# Reading a nanobody interface on an NADH-flavin reductase

The target is an NADH-flavin reductase from Betaproteobacteria, possibly a single domain of the protein. Its site consists mostly of loops, with small contributions from a helix and strands.

Target sequence: MVVGGAGSLEVAPGVQLVDTPEFPEQWKASALGAREALNLLRAETELNWTLLSPSAMLQPGQRTGQFRLGKDQLLVDAEGNSHISVEDYAVAMIDELEKGEHPRSRFTVGY

Starting nanobody: QVQLVESGGGLVQPGRSLRLSCAASGYDDYFDYMAWYRQAPGKQRELVASIFGNFFTLYADSVKGRFTISRDNGKNTVYLQMNSLKPEDTAVYYCNVDFDDYWGQGTQVTVSS

Modelled complex:
Amino acid sequence: MVVGGAGSLEVAPGVQLVDTPEFPEQWKASALGAREALNLLRAETELNWTLLSPSAMLQPGQRTGQFRLGKDQLLVDAEGNSHISVEDYAVAMIDELEKGEHPRSRFTVGY
Amino acid sequence: QVQLVESGGGLVQPGRSLRLSCAASGYDDYFDYMAWYRQAPGKQRELVASIFGNFFTLYADSVKGRFTISRDNGKNTVYLQMNSLKPEDTAVYYCNVDFDDYWGQGTQVTVSS
């Protein structure tokens, strides 16, 4: 199980979050590194990897147990914001360790 | 199950405006991604504008400054305000939500004298 970044999640077909003008410059190098790590994992043929990308905002909050899962598209809530608490990110990670529903793939979590 | 209904197309003179609407039905939630595409005769379908969440909009270069995409999540509806229309904007305009998953049947926009 790998902790991913949100930068490689799409916000339009073929357009990743890290490649938008709105993406903060100070985090761009880290986000590009995380994208390259995902690209390397996708070429992996031996390891049974899974990568969980957070929403754009990952912050301490509450453990609610109420969240959505996605694949390669950034998730946004009803107000149009992309966020998930650290506590619920951890719940999603443990759920996947128990269920194994995303073998050799990246998934994401958000409200 | 999900149905998208476009409206607001028509025949207009160059320089005029139209407002397209697309209402989604058969879905009780909201869409993260909503977009307008267009296809002119003999051309491939192209992105006109997209809106993701409340923080990212994307426009084709040919429509920047003239077209504005917006959405009303309470009505599950996306809009395209088309100002300063040109004959080159003539096309069938398609509503798209959820990336490639759902498409409307299209509405014709014709800009001609």

Numbering is sequential along each chain rather than by an antibody scheme. All structures and outcomes came from comparing computed models, and nothing was measured.

The nanobody initially sat across two stretches of the target, Glu10 to Thr20 and Gln73 to Asn81, with target Arg68 alongside. Each design was built on the best so far, called the reference. Mutated residues are always the binder's, and their contact partners the target's.

## Y30H

In CDR1, Tyr30 packed against target Val76, Asp77 and Ala78 and hydrogen-bonded to their backbone. For the Y30H variant, predicted binding improved greatly, and it became the reference. His30 kept backbone bonds to Val76 and Asp77 and packing on Asp77 and Ala78. The smaller ring may have fitted this loop more comfortably, though the contacts alone did not explain the gain.

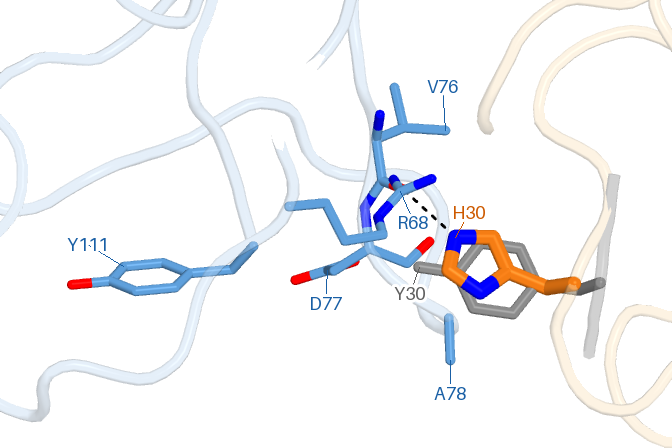
Y30H beside target Val76, Asp77 and Ala78, with the old side chain gray, the new one orange and target residues blue. The close-ups each come from a single predicted structure, whose polar contacts are dashed; the text counts only contacts that most of the models share.

## F52N

Phe52 in CDR2 lay on a hydrophobic patch of target Val11, Leu74 and Val76. Think of F52N as a large downgrade to predicted binding. Asn52 reached only Val11, packing there and bonding to its backbone, while binder Asn54 lost its bond to target Asn81. Neighbouring aromatics picked up contacts, but apparently could not replace the ring.

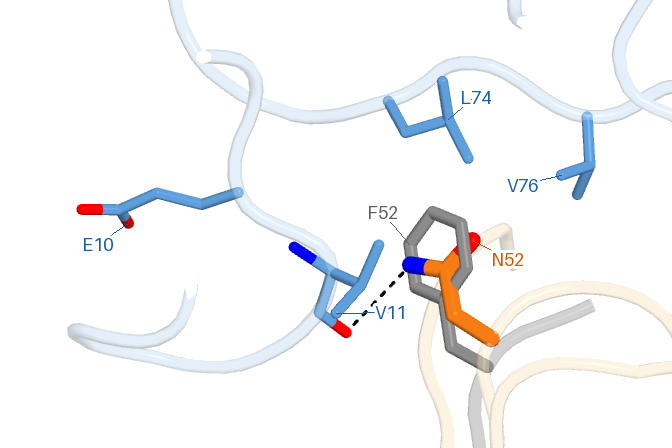
F52N with target Val11, Leu74 and Val76.

## H30Y + D32N + L58Y

Besides reversing the His30 mutation, this design changed Asp32, which formed a salt bridge with target Arg68 and touched Val76, and Leu58, which grazed Ala12 and Val15. In silico, affinity fell far below the reference. No reliable binding mode emerged. Giving up both the histidine and the charge pair was a plausible cause, though L58Y may have contributed.

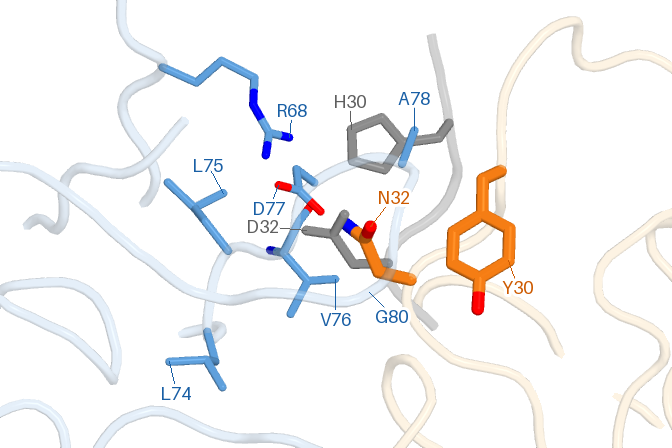
H30Y and D32N near target Arg68, Val76 and Asp77.

## F56G

Phe56 in CDR2 rested on target Val11, Val15 and Thr20. For F56G, binding probably deteriorated sharply, and the model could not place the nanobody with confidence. Glycine removes the side chain and loosens the backbone, so this largely nonpolar surface presumably lost its cover.

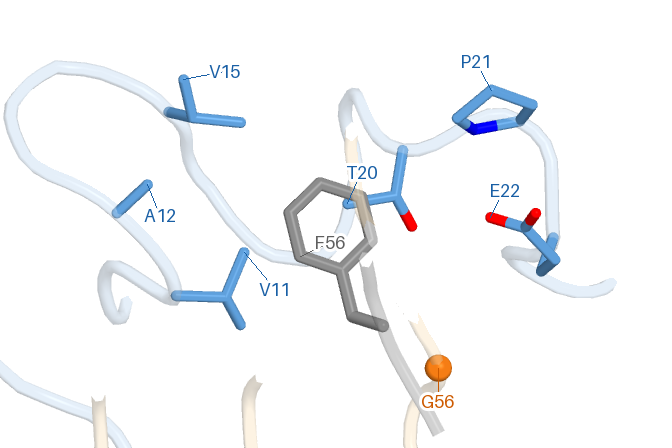
F56G with target Val11, Val15 and Thr20.

## D29N + D32Y + F52M

Asp29 brushed target Arg68, Asp32 paired with it, and Phe52 covered the hydrophobic patch. The combination amounted to a major downgrade in predicted binding, leaving the complex poorly defined. Removing two negative charges near the arginine could have been responsible, as could exchanging a rigid ring for flexible methionine.

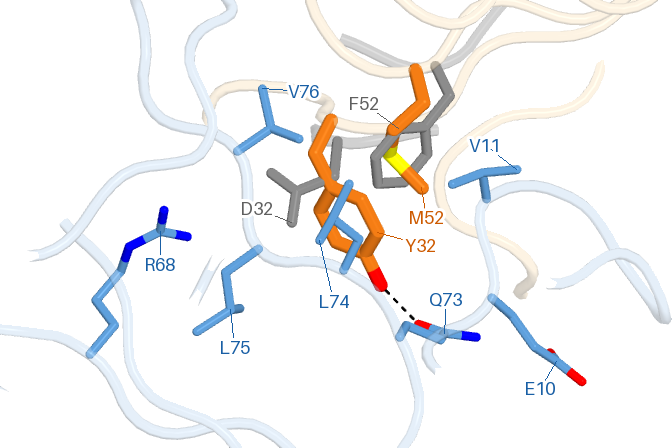
F52M and D32Y with target Val11, Arg68, Leu74 and Val76.

## F52Y + F55I + F56Y

These CDR2 phenylalanines shared the nonpolar surface: Phe52 on target Val11, Leu74 and Val76, Phe55 on the latter two, and Phe56 on Val11, Val15 and Thr20. Computed affinity improved over the reference, and all three mutations were carried forward. Tyr52 kept its packing and added a bond to the Leu74 backbone, Ile55 retained Leu74, and Tyr56 also reached Ala12. Adding hydroxyls while keeping the rings may have helped, but no mutation was tested separately.

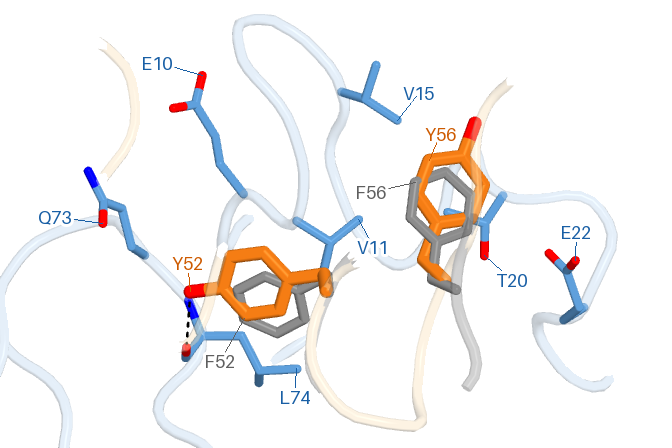
F56Y and F52Y with target Val11, Val15, Thr20 and Leu74.

## D32S + Y52N + D98E

Asp32 now only packed on target Val76, Tyr52 covered the patch and bonded to Leu74, and Asp98 in CDR3 skimmed Gln73. For this variant, binding probably weakened. Ser32 bonded to the Val76 backbone and touched Leu75, and binder His30 gained bonds to target Arg68 and Ala78. However, Asn52 held only Val11 and Glu98 found no stable partner, so lost packing may have outweighed the new bonds.

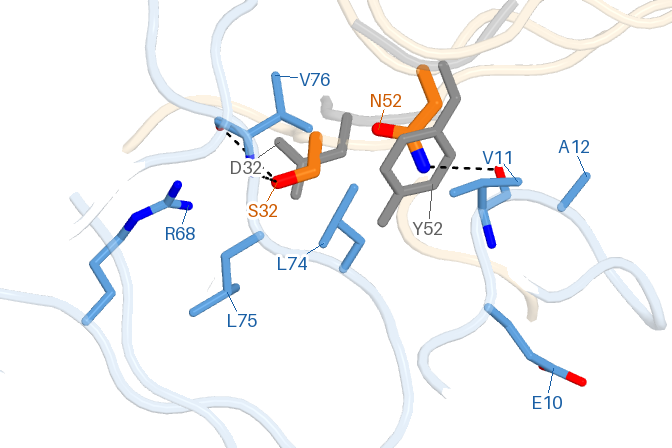
Y52N and D32S with target Val11, Leu74, Leu75 and Val76.

## F99E

Phe99 in CDR3 packed against target Glu10, Ala12, Pro13 and Gln73. F99E was a steep downgrade to modelled binding. Glu99 kept only Pro13. It probably suffered both from losing the broad ring and from bringing a negative charge near Glu10.

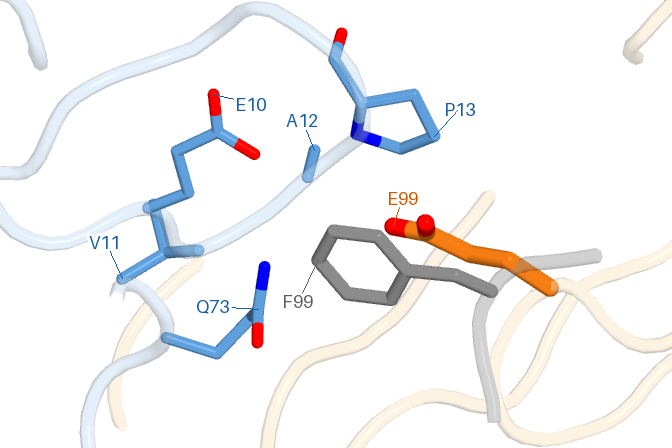
F99E with target Glu10, Ala12, Pro13 and Gln73.

## Y52N + D98E + F99L

This design replaced Tyr52 on the hydrophobic patch, Asp98 at the edge of target Gln73, and Phe99 on the loop around Pro13. Predicted affinity dropped far below the reference, with no dependable pose. Losing two aromatic rings together probably removed too much packing.

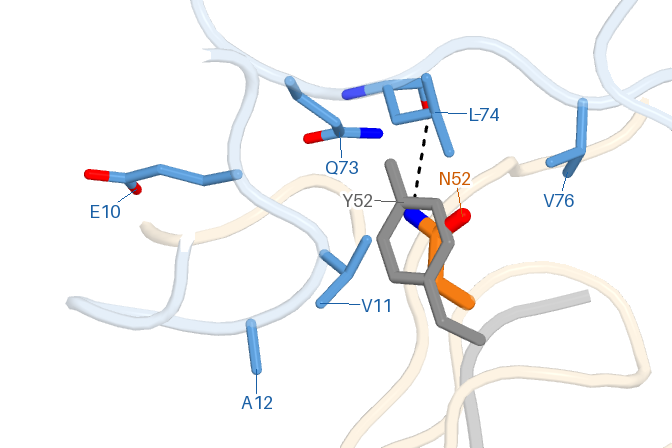
Y52N with target Val11, Leu74 and Val76.

## D32S + Y33I + Y52N

Asp32 touched target Val76, Tyr33 in CDR1 lay against Ala12 and Pro13, and Tyr52 spanned Val11, Leu74 and Val76. For this variant, binding probably improved, and it became the reference.

Ser32 bonded to the Val76 backbone, Ile33 packed on Val11 and Gln73, and Asn52 touched Val11 while bonding to the Leu74 backbone. Binder His30, Leu47 and Ile55 gained contacts with target Arg68, Pro13 and Ser82, respectively. The earlier design with D32S + Y52N had kept Tyr33 and carried D98E. The contrast suggested that Ile33 supplied nonpolar cover that asparagine could not, although retaining Asp98 may also have mattered.

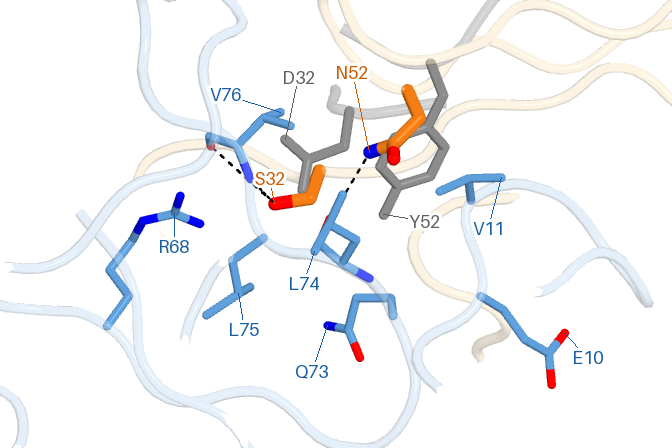
Y52N and D32S with target Val11, Leu74, Leu75 and Val76.

## G53F + N54F + I55A

In CDR2, Gly53 sat lightly against target Val76 and Gly80, Asn54 hydrogen-bonded to Glu79, Gly80 and Asn81, and Ile55 packed on Leu74 and Ser82. Think of these together as a large downgrade to expected binding. Both new rings packed on Val76 and Gly80, but the bonds from position 54 vanished and Ala55 made no lasting contact. Extra bulk seemed a poor substitute for polar bonds to this turn.

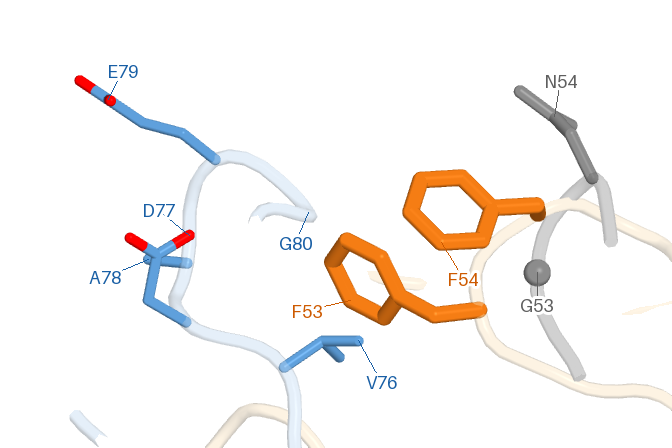
N54F and G53F near target Val76, Glu79 and Gly80, with the old binder laid onto the new pose.

## N52F

Asn52 touched target Val11 and bonded to the Leu74 backbone. In silico, restoring phenylalanine lowered affinity greatly. The ring regained the whole patch but lacked the backbone bond. Binder Ile55 also lost target Leu74 and Ser82, and binder Asn54 its bond to target Asn81. Since the opposite swap had been costly earlier, the preference evidently depended on the neighbours; with Ile33 and Ile55 present, a ring may have crowded the patch.

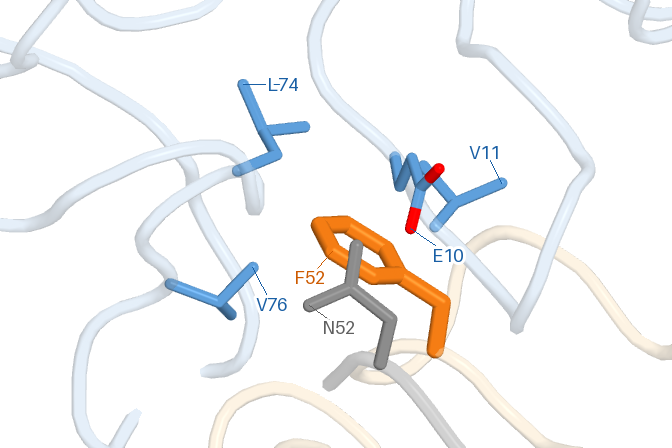
N52F with target Val11, Leu74 and Val76.

## I33T + I55D + F99V

Ile33 packed on target Val11 and Gln73, Ile55 on Leu74 and Ser82, and Phe99 on the Pro13 loop and Gln73. Binding probably deteriorated severely for this variant, which had no convincing docked arrangement. Each mutation reduced nonpolar surface, and Asp55 would have put a charge beside Leu74.

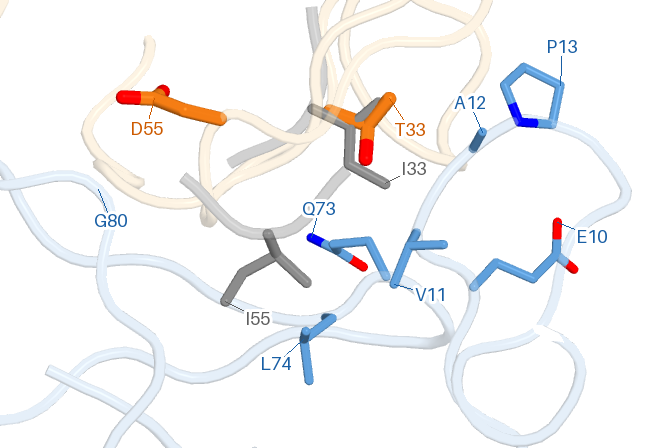
I55D and I33T near target Val11, Gln73 and Leu74, laid onto the earlier design's pose.

## I33V + I55G + Y56R

The same isoleucines were changed along with Tyr56, which covered target Val11, Ala12, Val15 and Thr20. This was a heavy downgrade to predicted binding, and the pose was uncertain. Trimming both isoleucines and offering arginine to a mostly nonpolar surface probably undermined the central packing.

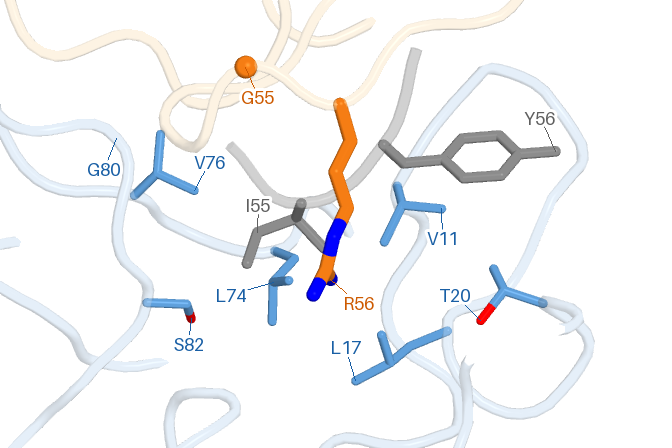
Y56R and I55G near target Val11, Thr20 and Leu74, laid onto the earlier design's pose.

## Y56W

Here only Tyr56 changed, on its bed of target Val11, Ala12, Val15 and Thr20. Computed affinity declined steeply relative to the reference. Trp56 kept just Val11 and picked up Leu74, while binder Asn54 lost its hold on target Glu79 and Gly80. The larger ring appeared to have shifted CDR2, at a cost that new contacts elsewhere did not repay.

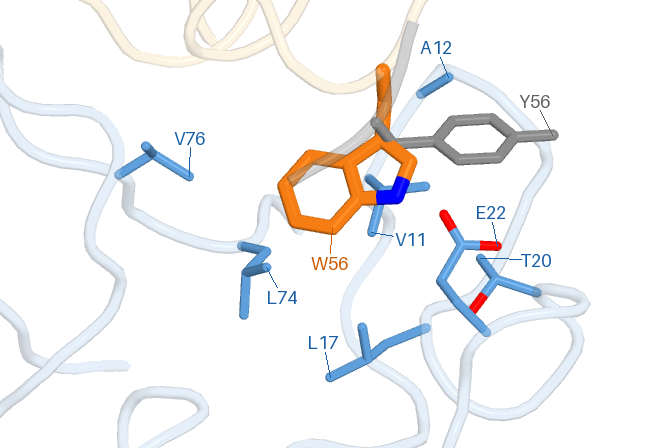
Y56W with target Val11, Ala12, Thr20 and Leu74.

## S32I + N52L + F99R

Ser32 and Asn52 bonded to the target backbone at Val76 and Leu74, respectively, while Phe99 lay across Glu10, Ala12, Pro13 and Gln73. For this variant, predicted binding became much weaker. Ile32 only grazed Gln73, Leu52 covered the patch, and Arg99 formed a salt bridge with Glu10 but packed only on Pro13. Those gains apparently could not offset the loss of the ring and of backbone bonds, including that from binder His30 to target Val76.

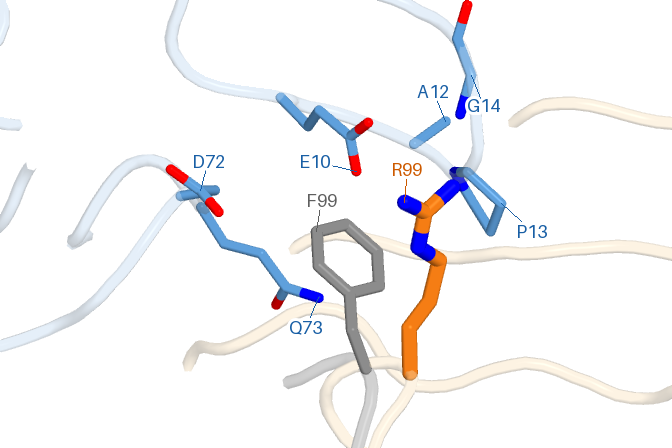
F99R with target Glu10, Ala12, Pro13 and Gln73.

## H30Y + S32N + D98E

His30 by now bonded to target Arg68 and the backbone of Val76 and Ala78, Ser32 bonded to Val76, and Asp98 packed on Gln73. Together these mutations were a downgrade to modelled binding. Asn32 preserved the backbone bond and binder Asp29 gained a salt bridge with target Arg68, but Tyr30 merely touched Ala78 and Glu98 loosened from Gln73. Losing the histidine's bonds was a likely contributor.

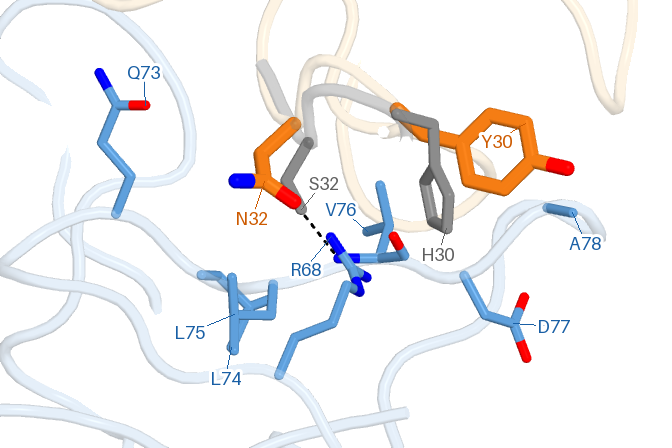
H30Y and S32N with target Arg68, Val76 and Ala78.

## What the target wants from a binder

The best design carried Y30H + D32S + Y33I + F52N + F55I + F56Y. Its predicted binding was far better than that of the start, and its interface was confidently modelled.

Final nanobody: QVQLVESGGGLVQPGRSLRLSCAASGYDDHFSIMAWYRQAPGKQRELVASINGNIYTLYADSVKGRFTISRDNGKNTVYLQMNSLKPEDTAVYYCNVDFDDYWGQGTQVTVSS

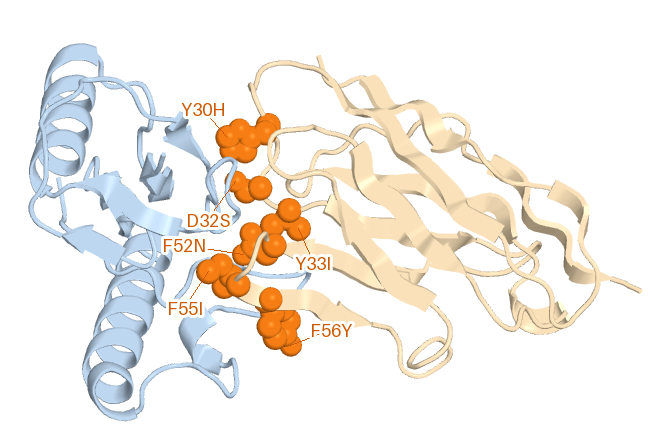
The final complex, with the target pale blue, the binder pale orange and side chains that differ from the start as orange spheres.

The predictions favored compact hydrogen-bonding side chains along the target's exposed backbone: binder His30 at Val76 and Ala78, Ser32 at Val76, Asn52 at Leu74, and Asn54 at Glu79 to Asn81. Target Arg68 was met by binder His30 and a salt bridge from Asp28.

Around these, they favored nonpolar cover. Binder Ile33 and Ile55 packed on target Val11 and Leu74, respectively, while single aromatic rings suited position 56, over Val15 and Thr20, and position 99, over Ala12 and Pro13. Position 52 had to match its neighbours, preferring phenylalanine to asparagine in the early setting and the reverse in the final one.

The clearest things to avoid were tyrosine at binder position 30, glycine or tryptophan at 56, and glutamate at 99. With less certainty, because the mutations came in groups, the predictions also disfavored small or charged residues at 55, other nonaromatic residues at 99, and trading backbone hydrogen bonds for hydrophobic bulk.